Researcher: The target is a bacterial STAS domain-containing protein: MKVYIFGNGNIKFSEFEVLYLKPLQELVFNKGVEFIVCDFRGVDTLIMEYLKSETPNVTVLHIGEQPRYIPDRYRTKVSQWKVIGSFEDDEARDRYAIENCTHFIAKDFNSSPKRKSGTQKNIELCLTLGKEQIE

The starting nanobody, numbered sequentially along its chain, is: QVQLVESGGGLVQAGGSLRLSCAASGITVSDFTMGWYRQAPGKERELVAGILVSDGSTYYADSVKGRFTISRDNAKNTVYLQMNSLKPEDTAVYYCAALTIGGGIKRYWGQGTQVTVSS

This is the structural model for those sequences.
Amino acid sequence: MKVYIFGNGNIKFSEFEVLYLKPLQELVFNKGVEFIVCDFRGVDTLIMEYLKSETPNVTVLHIGEQPRYIPDRYRTKVSQWKVIGSFEDDEARDRYAIENCTHFIAKDFNSSPKRKSGTQKNIELCLTLGKEQIE
Amino acid sequence: QVQLVESGGGLVQAGGSLRLSCAASGITVSDFTMGWYRQAPGKERELVAGILVSDGSTYYADSVKGRFTISRDNAKNTVYLQMNSLKPEDTAVYYCAALTIGGGIKRYWGQGTQVTVSS
């Protein structure tokens, strides 16, 4: 089970708690579950801070030479995390995450009738590829 | 009632081209994420190409990128798959599908059209 976790960069912590932490509480105890996250602000940062002491089974995806964010390795499991940064752009990084997952956790708050967010686009592609949403 | 009807499949020599059509009724294709899937014997169905409803962007599986092109004609309520430089590995039943994102997940499937690529 490979869970891609993504969402908005401006998520409120109350939304993060209800929509992300609640479904994660049981998953982190399962040694057969792997997590895929990116390196942006908001959901990405909050989920990495939650997972850093919970599981070594995390792959962090980024563009460029270094992740924009990764938690402190001191007295955490982060030293055991995989880090992949060979992507040309945001689309290539996100596509890798989507294609390599079996399940995803995501909620989008930033789309309107006039404009759809990158989170909403990634949710659509996950669903089109038959990935299972965890809610 | 939603119907998706594929056409344009057949037998073609390797290196050849085919154009698949998916005529939709009961839905408007521009309101849905539209996809072409294929299933070879003994394999799971896979997404080959898609048009996302959110921004109209396209997706292609790596195995077909640069050779296949998905498009839609909203006036004809039809989605196309242009398949160029066909390989024997492209042999499969090709399915059109429409996916709703909001209000609950619903997926509608066509009956499929056979594509056979001979060497």

Modeller: All structures and binding changes here are computed predictions, not measurements.

Researcher: With the starting nanobody as the reference, what does T33->Q + Y59->E do?

Modeller: Predicted binding is sharply reduced, with no reliable pose. In the reference, CDR1's T33 rests on target T128, while CDR2's Y59 packs against target R95, L125 and L129 and hydrogen-bonds to E99. Glutamate removes that ring and could repel E99, though either mutation may be responsible.

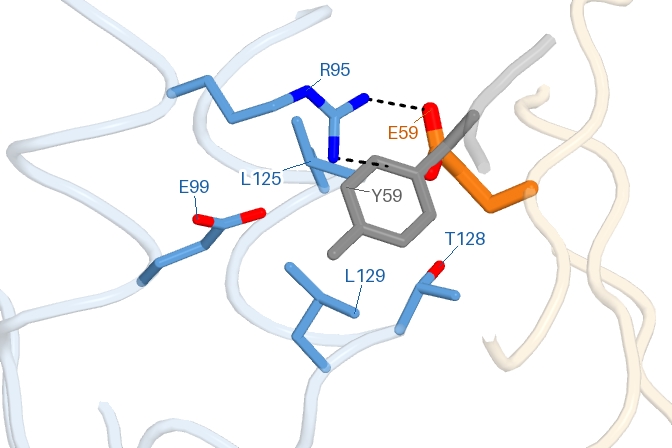
Y59->E near target R95, E99, L125 and L129, with the old side chain gray, the new orange and target residues blue. These views use one predicted model apiece and draw its polar contacts as dashes; the text counts only contacts that most of the models share.

Researcher: What about T33->H + L52->I + S57->N?

Modeller: The modelled interface deteriorates severely, leaving no trustworthy placement. CDR2's L52 normally packs on target K121, which S57 only grazes. Branching nearer the backbone at 52, or a ring beside target T128, might fit poorly, but the effects are inseparable.

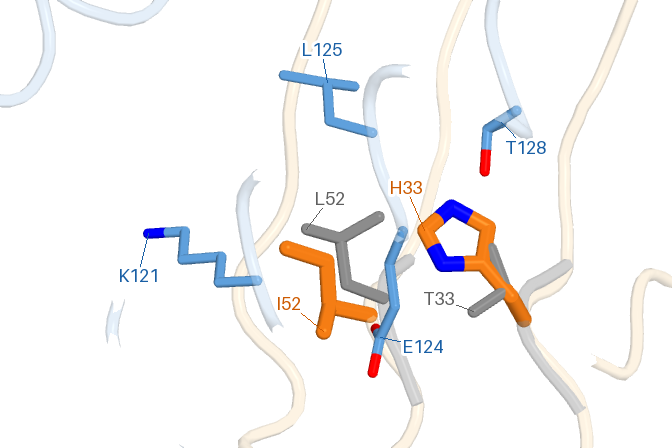
L52->I and T33->H beside target K121, E124, L125 and T128.

Researcher: And D55->T + Y59->F + L99->R?

Modeller: Computed binding goes far down, and the pose is uncertain. The trial removes CDR2 D55's salt bridge to target K121 and the Y59 hydroxyl that can bond to target E99. It also puts a charge where CDR3's L99 meets target L127 and T128. Any of these could matter.

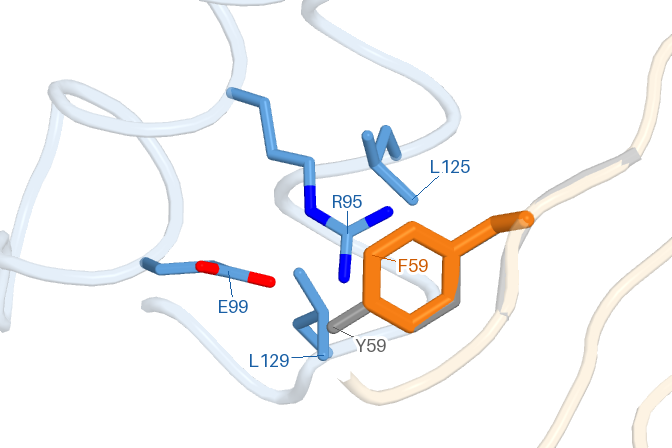
Y59->F with target R95, E99, L125 and L129.

Researcher: How does V53->T + S54->N + D55->P fare in CDR2?

Modeller: It is predicted to impair binding. T53 keeps valine's backbone bond to target E124 and adds bonds to E124 and K116. However, N54 trades serine's E124 bonds for a backbone bond to K116, and P55 packs on K116 instead of pairing with K121. Those losses apparently outweigh the gains.

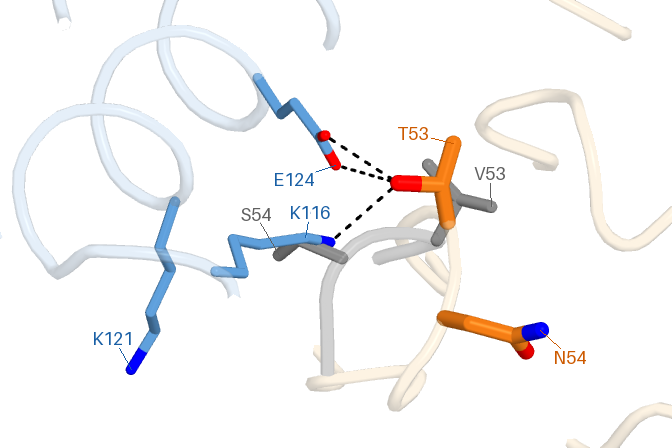
V53->T and S54->N near target K116, K121 and E124.

Researcher: What does L52->D do alone?

Modeller: It is predicted to be strongly deleterious, with no dependable pose. Aspartate might seem a natural partner for target K121, but lysine also has a hydrocarbon stem. Leucine probably covers that stem, which a short, charged side chain does poorly.

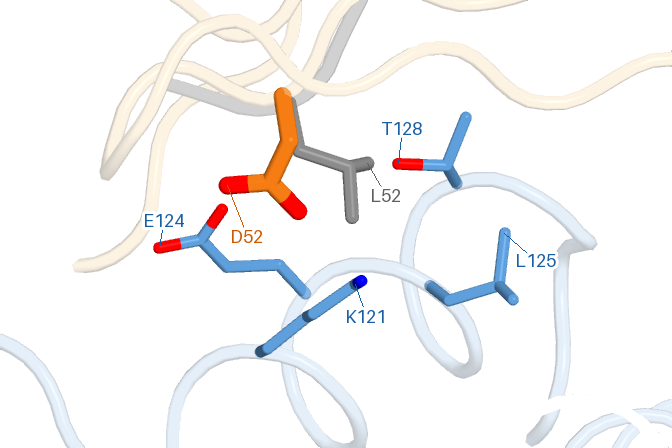
L52->D among target K121, E124, L125 and T128.

Researcher: And L52->T?

Modeller: Predicted binding is again greatly reduced, and the nanobody has no clear placement. Threonine is uncharged, so charge cannot be the whole explanation. Packing on target K121 seems to need leucine's reach and nonpolar surface.

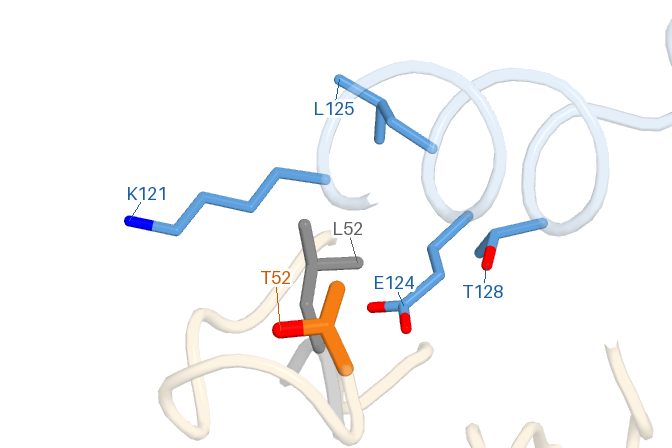
L52->T among target K121, E124, L125 and T128.

Researcher: What happens with F32->V + I101->L + I105->P?

Modeller: Predicted binding is essentially unchanged, so the reference stays. Position 32 in CDR1 has no consistent target contact either way. In CDR3, L101 keeps isoleucine's contact with target E124 but loses L127, while P105 still packs on L127. These positions seem to tolerate some nonpolar reshaping.

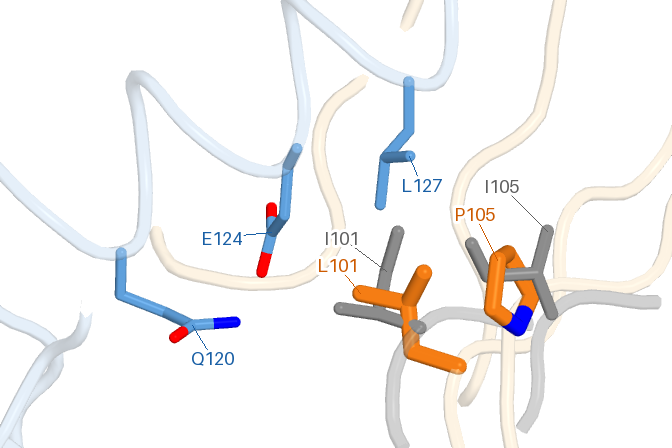
I101->L and I105->P with target Q120, E124 and L127.

Researcher: How about L52->V + S57->E?

Modeller: The modelled interface deteriorates badly, with no convincing pose. Valine shortens the side chain that packs on target K121, consistent with a need for reach. Glutamate at the lightly touching position 57 could also contribute.

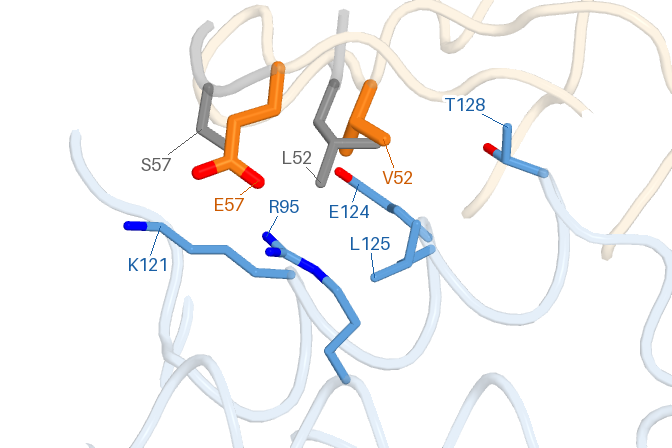
L52->V and S57->E near target R95, K121, E124 and L125.

Researcher: What comes of Y59->Q + L99->I?

Modeller: Computed binding goes down. Q59 hydrogen-bonds to target R95 and retains L125, but loses tyrosine's E99 bond and L129 packing. I99 holds target L127 but releases T128. The framework's Y60 backbone bond and D62 salt bridge to target R95 also disappear. New packing elsewhere evidently does not compensate.

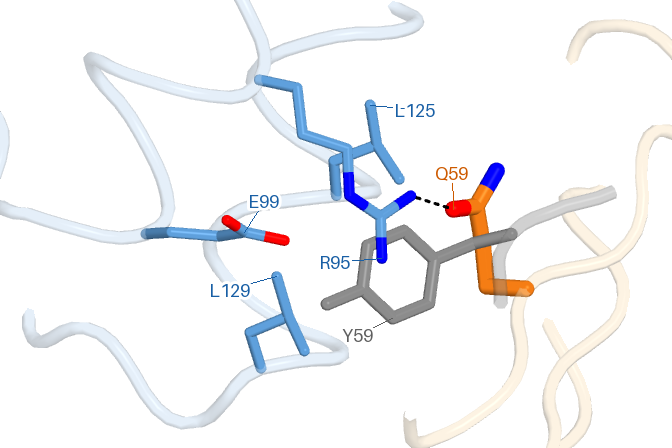
Y59->Q with target R95, E99, L125 and L129.

Researcher: And V29->I + G102->E?

Modeller: Predicted binding is improved, and this becomes the reference. In CDR3, E102 forms a salt bridge with target K116, where glycine had no lasting contact. Binder L52 gains packing on target E124 and S54 on K121, while I101 leaves E124. CDR1's position 29 makes no stable contact either way, so the bridge is the likelier cause, although it is not isolated.

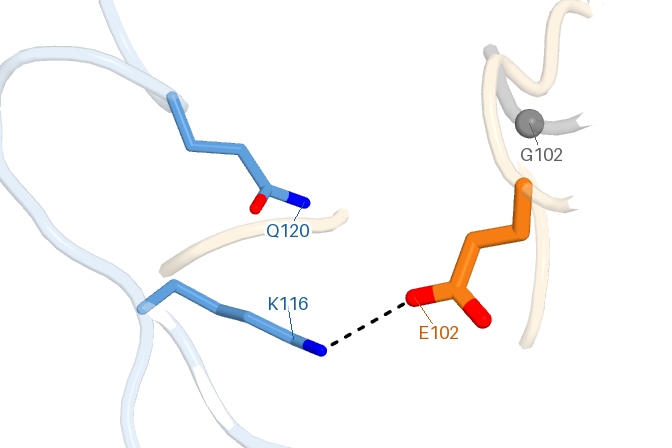
G102->E beside target K116 and Q120.

Researcher: From there, what does S57->Q + Y59->H + I105->W do?

Modeller: It is predicted to impair binding heavily, and no pose is credible. Histidine may not span tyrosine's contacts from target E99 to L129. Extra bulk at 57 near target K121, or at 105 against L127, might also interfere.

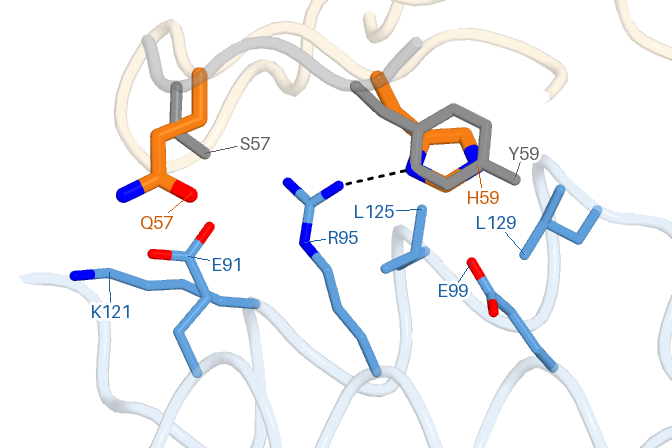
Y59->H and S57->Q near target R95, E99, K121, L125 and L129.

Researcher: What about L52->E + S54->G + I105->L?

Modeller: Computed binding goes down steeply, without a reliable pose. L52 now packs on target K121, E124 and L125, so glutamate would bring like charges together. Glycine also strips the side chain touching target K116, K121 and E124, and leucine reshapes the L127 contact. Their shares are unknown.

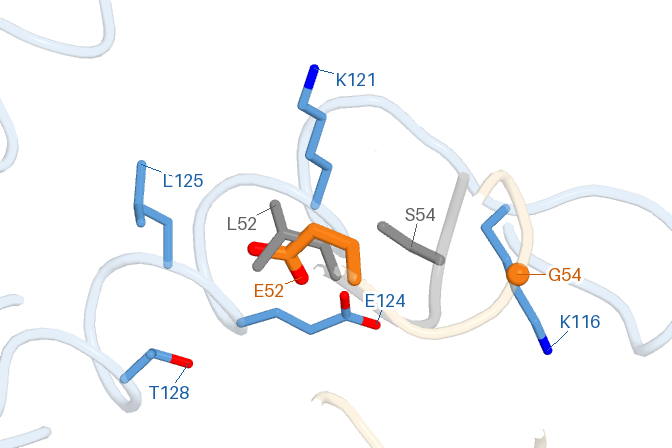
L52->E and S54->G with target K116, K121, E124 and L125.

Researcher: And S54->A alone?

Modeller: It is predicted to be neutral and is not kept. Alanine loses serine's side-chain bond to target E124 but preserves the backbone bond and the packing on K116 and K121. Binder T33 picks up a bond to E124. The serine hydroxyl looks dispensable.

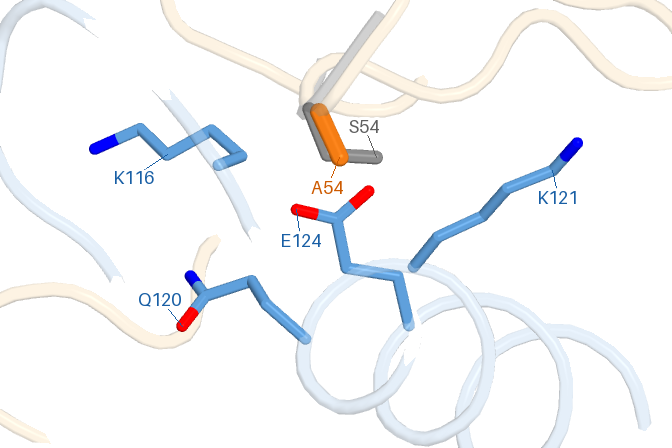
S54->A near target K116, Q120, K121 and E124.

Researcher: How does L52->E + Y59->W fare?

Modeller: Predicted binding is drastically reduced, with no settled placement. Glutamate again replaces nonpolar packing beside target E124. Tryptophan stays aromatic but is bulkier and lacks tyrosine's hydroxyl for target E99. This pairing cannot show whether tryptophan alone is tolerated.

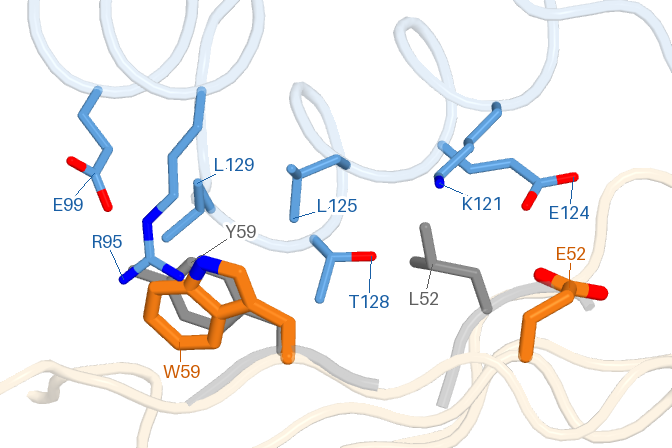
Y59->W and L52->E with target R95, E99, K121, E124 and L125.

Researcher: What happens with T33->V + V53->A + S54->A?

Modeller: The modelled interface improves, giving a new reference. V33 packs on target E124, whereas threonine touched T128. A53 makes a backbone bond to E124, which valine only brushed in the previous reference, and A54 keeps its own. Binder Y59 adds packing on target E99, and I101 on I123. Since S54->A alone is neutral, the gain probably involves 33 or 53, perhaps by letting the loops sit closer.

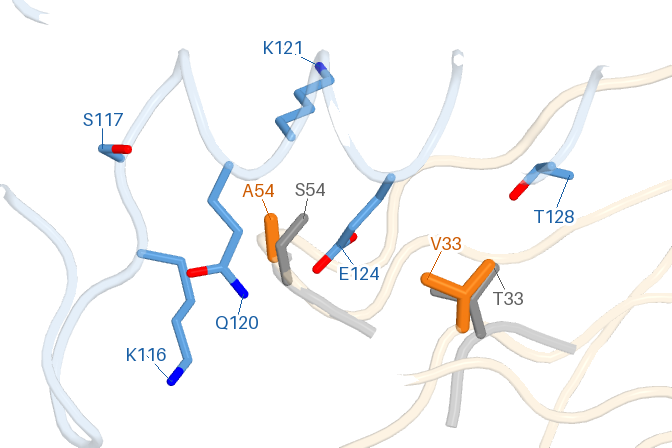
S54->A and T33->V near target K116, K121, E124 and T128.

Researcher: And R107->W in CDR3?

Modeller: It is predicted to be beneficial and is carried forward. Arginine hydrogen-bonds to the backbone of target L127, whereas tryptophan packs against that leucine, alongside binder L99 and I105. Covering this nonpolar residue seems worth more than the lost bond.

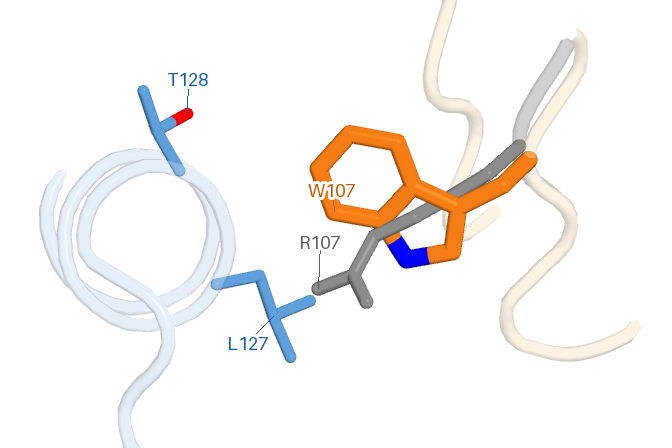
R107->W beside target L127 and T128.

Researcher: What does D55->Q + S57->A + Y59->S do?

Modeller: Computed binding goes down dramatically, and no pose can be trusted. Glutamine cannot form the salt bridge to target K121, and serine lacks the ring covering target R95, E99, L125 and L129. Those losses seem likelier causes than trimming S57, which scarcely reaches K121.

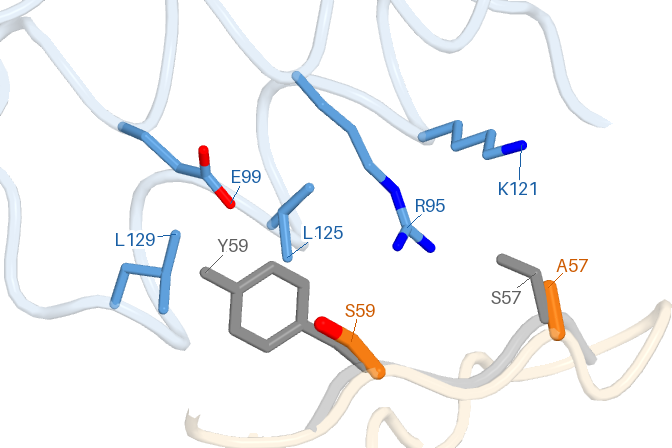
Y59->S and S57->A near target R95, E99, K121, L125 and L129.

Researcher: Which design is best overall?

Modeller: The one carrying V29->I + T33->V + V53->A + S54->A + G102->E + R107->W. Its predicted binding is greatly improved over the start, and its modelled interface is confident.

Its sequence is: QVQLVESGGGLVQAGGSLRLSCAASGITISDFVMGWYRQAPGKERELVAGILAADGSTYYADSVKGRFTISRDNAKNTVYLQMNSLKPEDTAVYYCAALTIEGGIKWYWGQGTQVTVSS

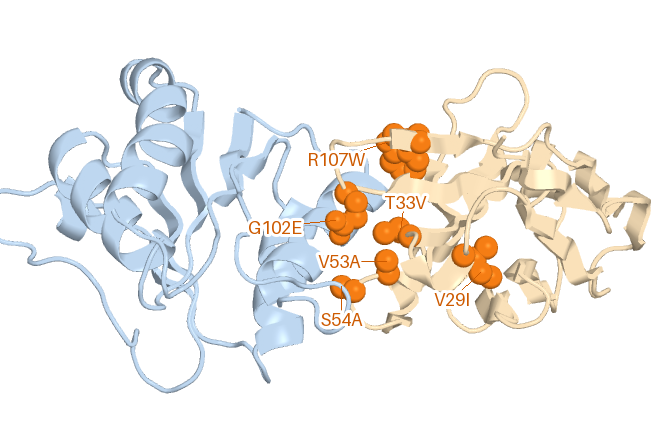
The whole final complex, with the target pale blue, the binder pale orange and side chains that differ from the start as orange spheres.

Researcher: What does this target want from a binder?

Modeller: The predictions favor a close fit along the target helix running from Q120 to L129. In CDR2, that means leucine at 52 against target K121, E124 and L125, and small residues at 53 and 54 whose backbones bond to E124. Tyrosine at 59 links target L125 and L129 with R95 and E99.

They also favor acidic side chains at binder 55 and 102, facing target K121 and K116, and nonpolar ones at 99, 105 and 107 around target L127, notably tryptophan at 107. Binder V33 packs on target E124, and I101 on Q120 and I123. Framework Y37 bonds to the backbone of target T128 and L47 packs on T128 and L129, though neither is varied here.

They argue against short polar or acidic residues at 52. Replacing Y59 or D55 also looks risky, although that evidence comes only from combined mutations.